# A nanobody against an E. coli RHS repeat protein

The surface this nanobody covers is a stretch of β-strands and their neighbouring loops on an RHS repeat domain-containing protein from Escherichia coli, possibly a single domain of it. Every structure and binding effect here is computed, not measured in a laboratory.

Target sequence: MGRKTAYEYNDEGDIWHVALPGGYSLYYDYNDAGQLTRLTLPGDQVWQWDYDDKGSMVCLTDPQGRKQQFSYCAQGDLLARIMPGGATWRWSHDAPGNRERSRNAAFLY

Starting nanobody: QVQLQESGGGLVQAGGSLRLSCAASGRTFNILNMGWFRQAPGTEREFVAAIFPIVDFTYYADSVKGRFTISIDKAKNTVYLQMNSLKPEDTAVYYCAAQSLTRGMKGYDYWGQGTQVTVSS

Predicted starting complex, target first:
């Protein structure tokens, strides 16, 4: 039975497949720059990432095609997160590098 | 750009419980998932558990499923590993790791220093 967790790597050394207990799988896809563009979770739940020229993530697309958008200041700090319905979380900085949120965003999204 | 700090390791008797913590700091909004790995002397580092915060998806190695629980406190940027029904074979250095969306990342690119867990019989 496929009850072990196993990691498989492509020729570039990136994880492309994780075999989970119960016969489920995770699939990772990358762009030419080596950034994760697609994660396929069990049940064909596909998450997608888009990036700007500077390598920052600017769009996250959920399995239903709903999009979140992100913008950054010149220093690379997050400025805004725009939800699919248009609701916007903003971060203001009192000084360079400081962050203050108008609504809570999870530190991991 | 991300720093990970484990805590909560120690000595415990077989059958006992222990909770490990991993505090993340730095550019944590770039973290795709966080996981726990462990390594006993003379063995390869092995996967224990992982969590994808964006969808609350978790998964476990077969050897710990049903006994260990990974969880997250997003407000504190902290991931936990609750270890119940501990066995001597769980003895290892436990490492927190993070997989980032930052360019060129290959698997888990950020690692903590490790915390020793010792389970006596």

Numbering runs sequentially along each chain, not by an antibody scheme. Every swap is in the nanobody, and each mutant is built on and compared with the best design so far.

## Leu32Ser

Q: Leu32, in CDR1, rests against target Leu36 and Trp49. What does a small, polar serine do here?

A: Predicted binding is reduced. No reliable pose emerges, probably because serine leaves this oily patch uncovered. Leucine stays.

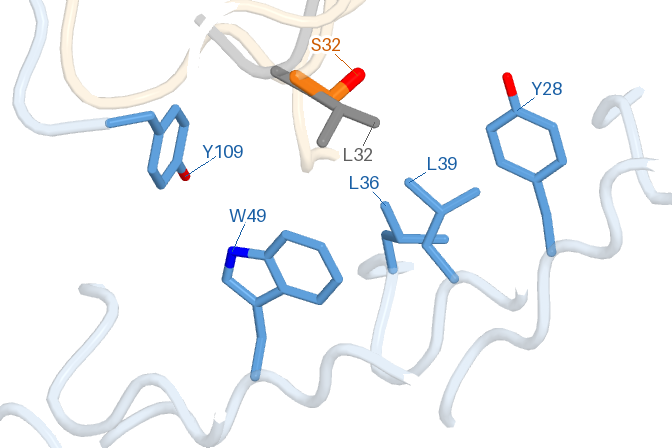
Leu32Ser near target Leu36 and Trp49, with the old side chain gray, the new one orange and target residues blue. Throughout, dashed lines are the polar contacts of just the one model drawn; some don't hold up in repeat predictions, and the text doesn't count them.

## Gly107Ala

Q: Gly107, in CDR3, grazes target Ile15. What follows from adding a methyl group?

A: Predicted binding is essentially unchanged, and glycine stays. Alanine finds no lasting partner. Elsewhere, binder Phe29 gains target Tyr109 while binder Ile72 loses target Leu108.

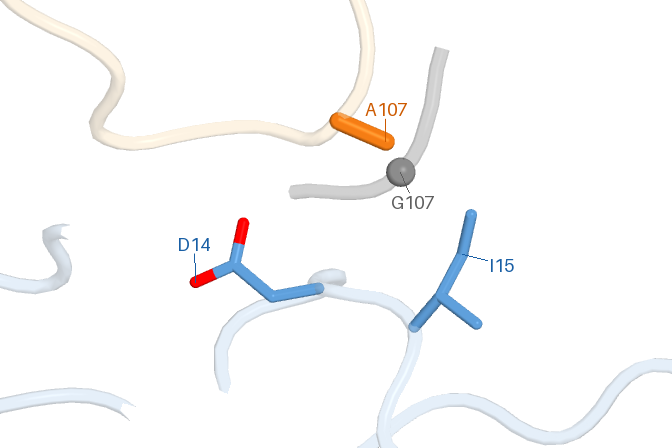
Gly107Ala beside target Asp14 and Ile15.

## Thr28Asn, Ile31Thr, Tyr59Arg, Gly107Arg

Q: In CDR1, Thr28 touches target Phe107 and hydrogen-bonds to its backbone, while Ile31 brushes target Leu108 and Tyr109. CDR2's Tyr59 covers target Thr5, Leu20 and Leu26, and Gly107 skims target Ile15. How do these swaps fare together?

A: The modelled interface deteriorates sharply, and all are discarded. The binder cannot be placed with confidence. Arginine's charge may sit badly on the leucines, but no swap is isolated.

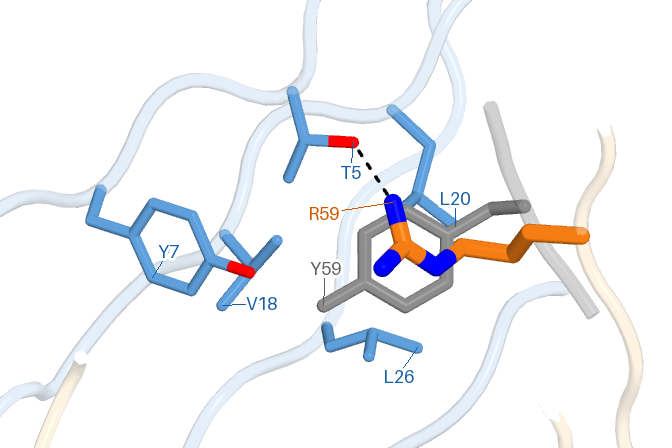
Tyr59Arg near target Thr5, Leu20 and Leu26.

## Phe57Ile

Q: Phe57, in CDR2, spans target Leu20, Leu26, Leu41 and Pro42. Can isoleucine stand in?

A: The result is a large predicted loss, with no dependable pose. Isoleucine is hydrophobic too, so the ring's breadth probably matters. Phenylalanine stays.

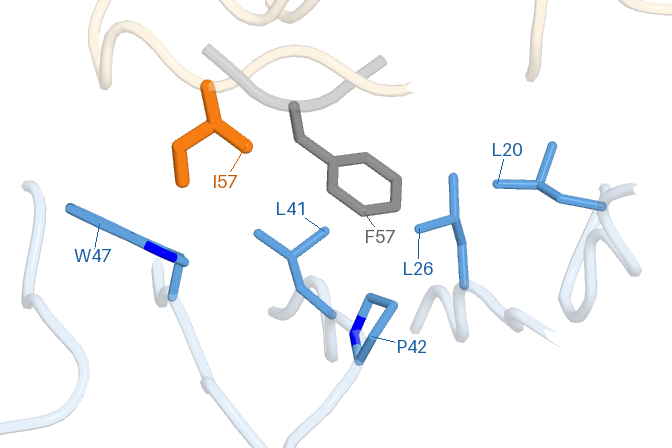
Phe57Ile among target Leu20, Leu26, Leu41 and Pro42.

## Met105Leu

Q: Met105, in CDR3, only grazes target Asp14 and Tyr30. What does a branched leucine change?

A: The modelled interface improves, and this becomes the best design so far. Leucine nestles against target Tyr28, Tyr30 and Leu36, while its backbone hydrogen-bonds to target Asp14 and the backbone of Ile15. The more compact side chain probably seats the loop better, outweighing contacts lost elsewhere with target Leu41 and Leu108.

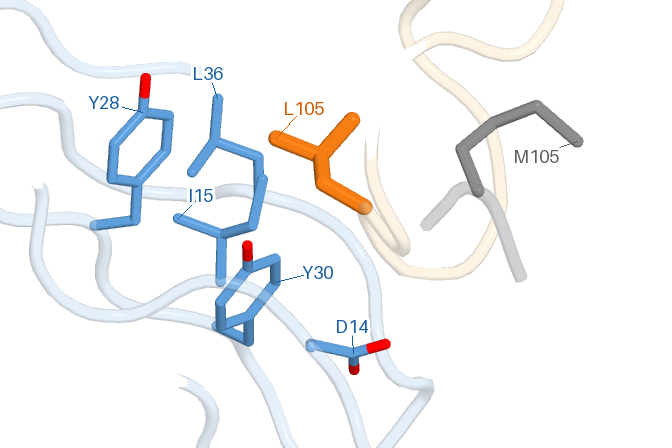
Met105Leu near target Asp14, Ile15, Tyr28, Tyr30 and Leu36, with the old binder laid onto the new pose.

## Phe52Ile

Q: Phe52, in CDR2, lies against target Leu26 and Leu39. What happens with isoleucine?

A: Predicted binding is reduced, so the swap is set aside. Isoleucine only brushes target Tyr28 and Leu39, and binder Leu105 loses its bond to target Ile15. In this setting, the shorter reach seems costly.

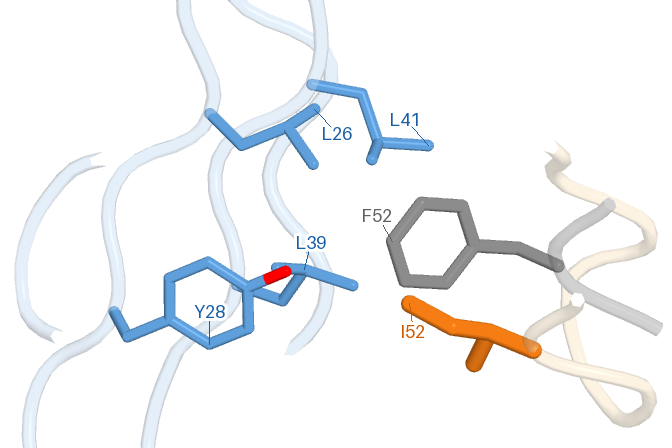
Phe52Ile near target Leu26, Tyr28 and Leu39.

## Leu32Glu, Tyr59Arg, Leu101Asn, Arg103Leu

Q: Leu32 and CDR3's Leu101 share target Leu36 and Trp49, with Leu101 also reaching target Met57. Tyr59 covers target Leu20 and Leu26, and CDR3's Arg103 skims target Ala33 and Gly34. What comes of replacing them all?

A: A large predicted loss follows, and nothing is kept. No trustworthy pose remains. Polar and charged groups facing hydrophobic patches are a plausible cause, though their shares cannot be separated.

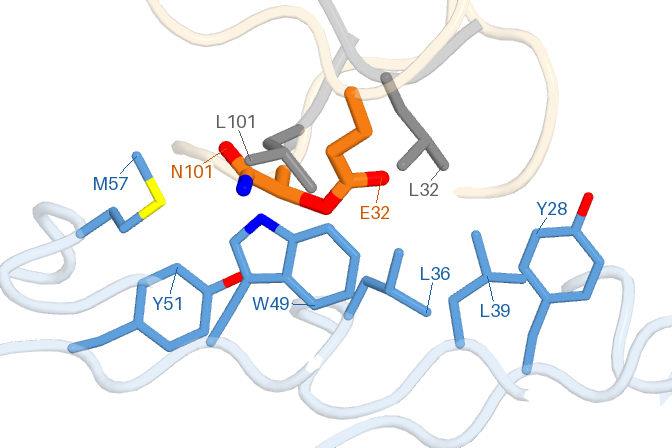
Leu101Asn and Leu32Glu near target Leu36, Trp49 and Met57.

## Asn30His

Q: Asn30, in CDR1, has no regular partner on the target. Does histidine make a difference?

A: Predicted binding is about the same, and asparagine stays. Histidine touches and hydrogen-bonds to target Tyr72, but that bond may merely replace one with water.

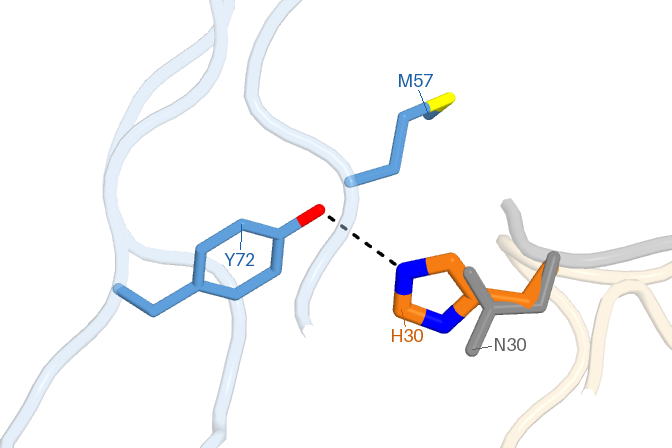
Asn30His near target Met57 and Tyr72.

## Leu101Met

Q: Leu101 contacts target Leu36, Trp49 and Met57. How does an unbranched methionine compare?

A: The modelled interface deteriorates, and the swap is dropped. Methionine keeps target Leu36 and Trp49 but loses Met57. Its flexibility may make it costlier to hold in place.

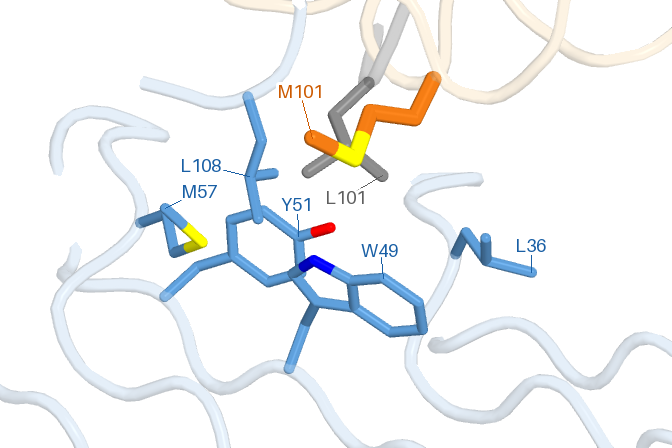
Leu101Met near target Leu36, Trp49 and Met57.

## Met34Val, Phe52Ile, Val55Ala, Leu101Pro

Q: CDR1's Met34 now makes no consistent contact. Phe52 meets target Leu26 and Leu39, CDR2's Val55 meets target Trp47, and Leu101 meets target Leu36, Trp49 and Met57. What if all become smaller?

A: Predicted binding is improved, and the whole set is carried forward. Val34 reaches target Phe107, Ile52 holds target Leu39, and Ala55 retains target Trp47. Pro101 keeps target Leu36 and Trp49 and adds a backbone hydrogen bond to Leu36, perhaps by stiffening the loop. No swap can claim the credit, but Phe52Ile was unfavourable alone, so context evidently matters.

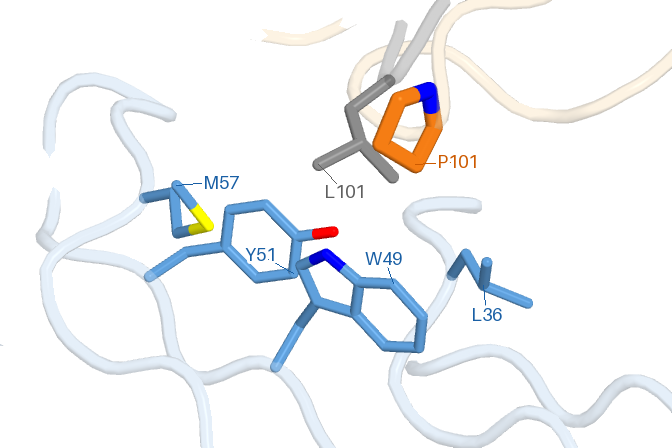
Leu101Pro near target Leu36, Trp49, Tyr51 and Met57.

## Leu32Tyr, Val34Glu, Ala55Tyr, Tyr59Lys

Q: Leu32 touches target Leu36 and Trp49, Val34 target Phe107, Ala55 target Trp47, and Tyr59 target Leu20 and Leu26. How do new rings and charges fare here?

A: Predicted binding is greatly reduced, and the set is rejected. The pose becomes uncertain. Crowding by the tyrosines, charges against hydrophobic residues, or both could be responsible.

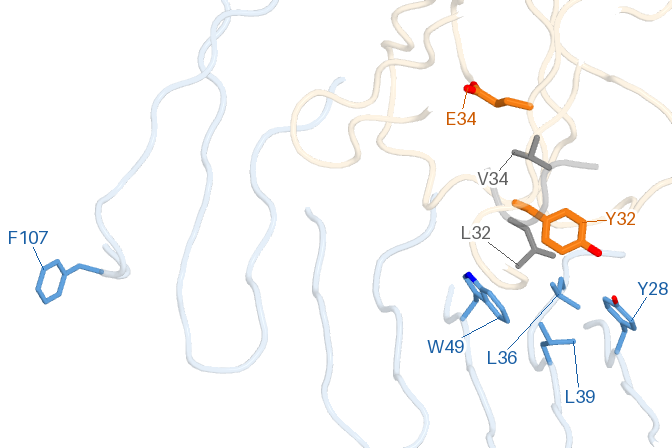
Leu32Tyr and Val34Glu near target Leu36, Trp49 and Phe107.

## Asn33Thr

Q: Asn33, in CDR1, has no stable contact with the target. Does threonine change anything?

A: It brings a predicted gain and joins the best design so far. Threonine has no target partner either, although framework Asn77 gains a hydrogen bond to the backbone of target Phe107. Any effect is presumably indirect, perhaps through loop shape.

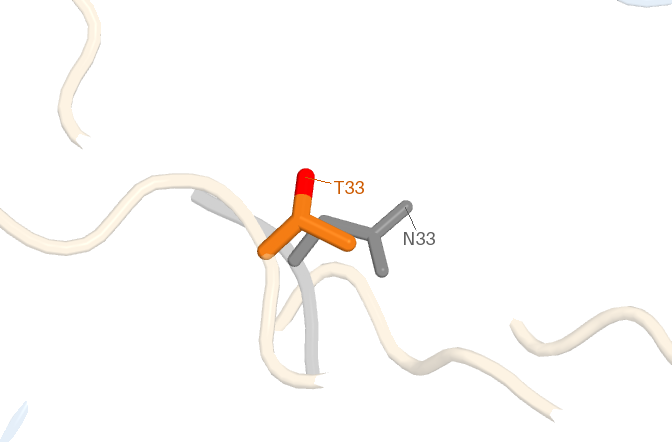
Asn33Thr, with no target residue close enough to be drawn.

## Gly104Asp

Q: Gly104, in CDR3, forms a backbone hydrogen bond with target Gly34. What does aspartate do?

A: Predicted binding is roughly unchanged, so glycine stays. Aspartate loses that bond and only skims target Asp14 and Gly34. Binder Tyr59 gains target Tyr7 and Val18 while some contacts with target Ala105 and Phe107 go, so the changes may cancel.

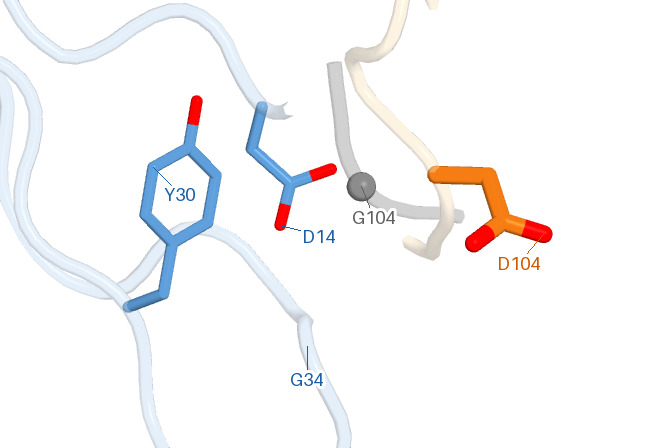
Gly104Asp near target Asp14, Tyr30 and Gly34.

## Ile52Val

Q: Ile52 leans on target Leu39. What is the effect of valine, one carbon smaller?

A: The modelled interface deteriorates, and isoleucine stays. Valine scarcely reaches target Leu39, suggesting that it is too short.

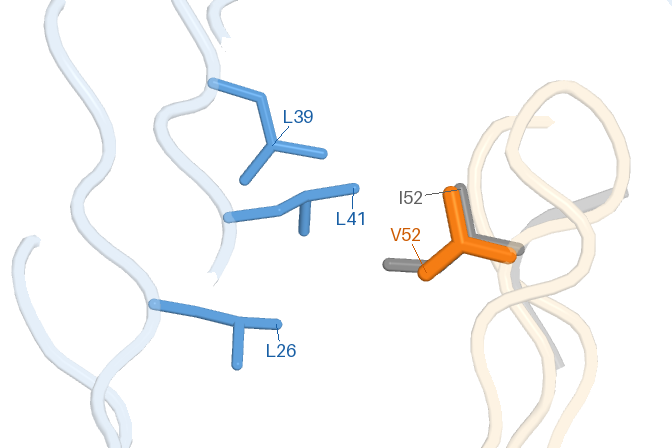
Ile52Val near target Leu26, Leu39 and Leu41.

## Ile52Tyr, Ala55Ser, Asp56Gly, Pro101Leu

Q: In CDR2, Ile52 touches target Leu39, Ala55 touches target Trp47, and Asp56 has no regular partner. Pro101 lies against target Leu36 and Trp49, with backbone hydrogen bonds to target Leu36 and Tyr51. Where does this combination lead?

A: It gives a predicted loss and is not kept. Tyr52 reaches target Leu26 and Leu39 and hydrogen-bonds to target Tyr28, Ser55 retains target Trp47, and Gly56 stays free. Leu101 keeps the hydrophobic contacts but lacks both backbone bonds, a possible cause that this mutant cannot isolate.

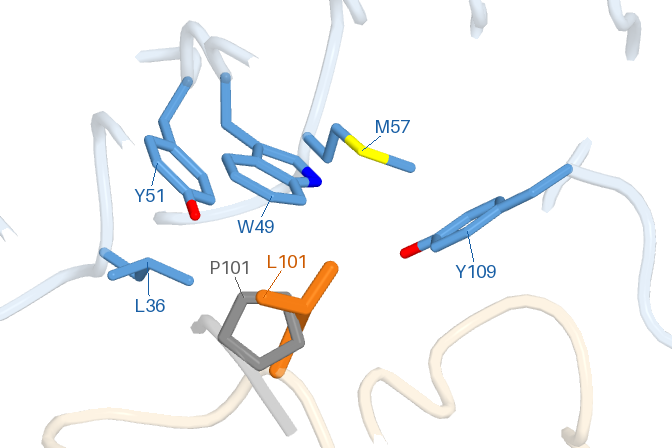
Pro101Leu near target Leu36, Trp49 and Tyr51.

## Leu32Ile

Q: Leu32 still sits against target Leu36 and Trp49. Is its isomer equivalent?

A: Predicted binding is reduced, and leucine remains. Isoleucine keeps both partners, but binder Phe29 loses target Leu78. Branching nearer the backbone may nudge CDR1 out of position.

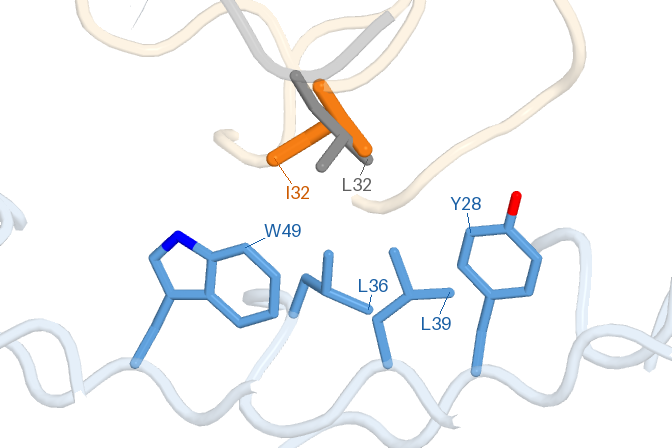
Leu32Ile near target Leu36 and Trp49.

## The final design

The best design overall carries Asn33Thr, Met34Val, Phe52Ile, Val55Ala, Leu101Pro and Met105Leu. It shows a large predicted gain over the start, with a confidently modelled interface.

Final nanobody: QVQLQESGGGLVQAGGSLRLSCAASGRTFNILTVGWFRQAPGTEREFVAAIIPIADFTYYADSVKGRFTISIDKAKNTVYLQMNSLKPEDTAVYYCAAQSPTRGLKGYDYWGQGTQVTVSS

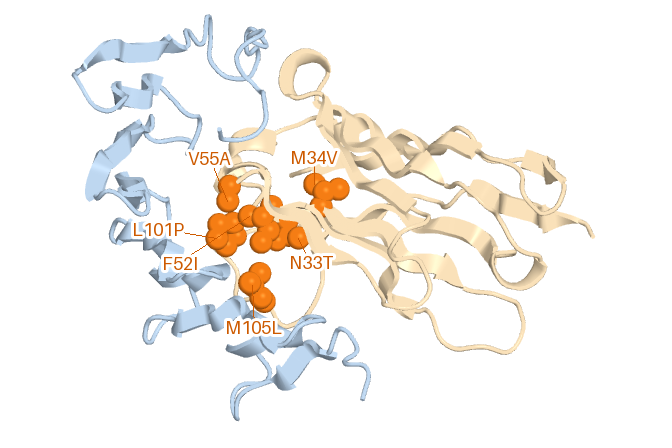
The final complex, with the target pale blue, the binder pale orange and the side chains that differ from the start as orange spheres.

## What this target wants

The predictions favor closely fitted hydrophobic side chains on the target's strands. They prefer leucine at binder position 32, against target Leu36 and Trp49, and phenylalanine at 57, across target Leu20, Leu26, Leu41 and Pro42. Neighbouring Tyr59 looks worth keeping, though it is never swapped alone. Position 52 needs to reach target Leu39, and whether isoleucine suffices depends on the accompanying swaps.

In CDR3, they favor leucine at 105, against target Tyr28 and Tyr30, and, as part of a combination, proline at 101. Both also form backbone hydrogen bonds, while binder Lys106 makes a salt bridge with target Asp14. Binder Val34, Ile31 and Ile72 gather around target Phe107, and threonine is preferred at binder position 33 despite making no direct contact.

The predictions argue against facing the hydrophobic patches with polar or charged groups, against assuming that hydrophobic residues are interchangeable, and against valuing a swap simply because it adds a contact.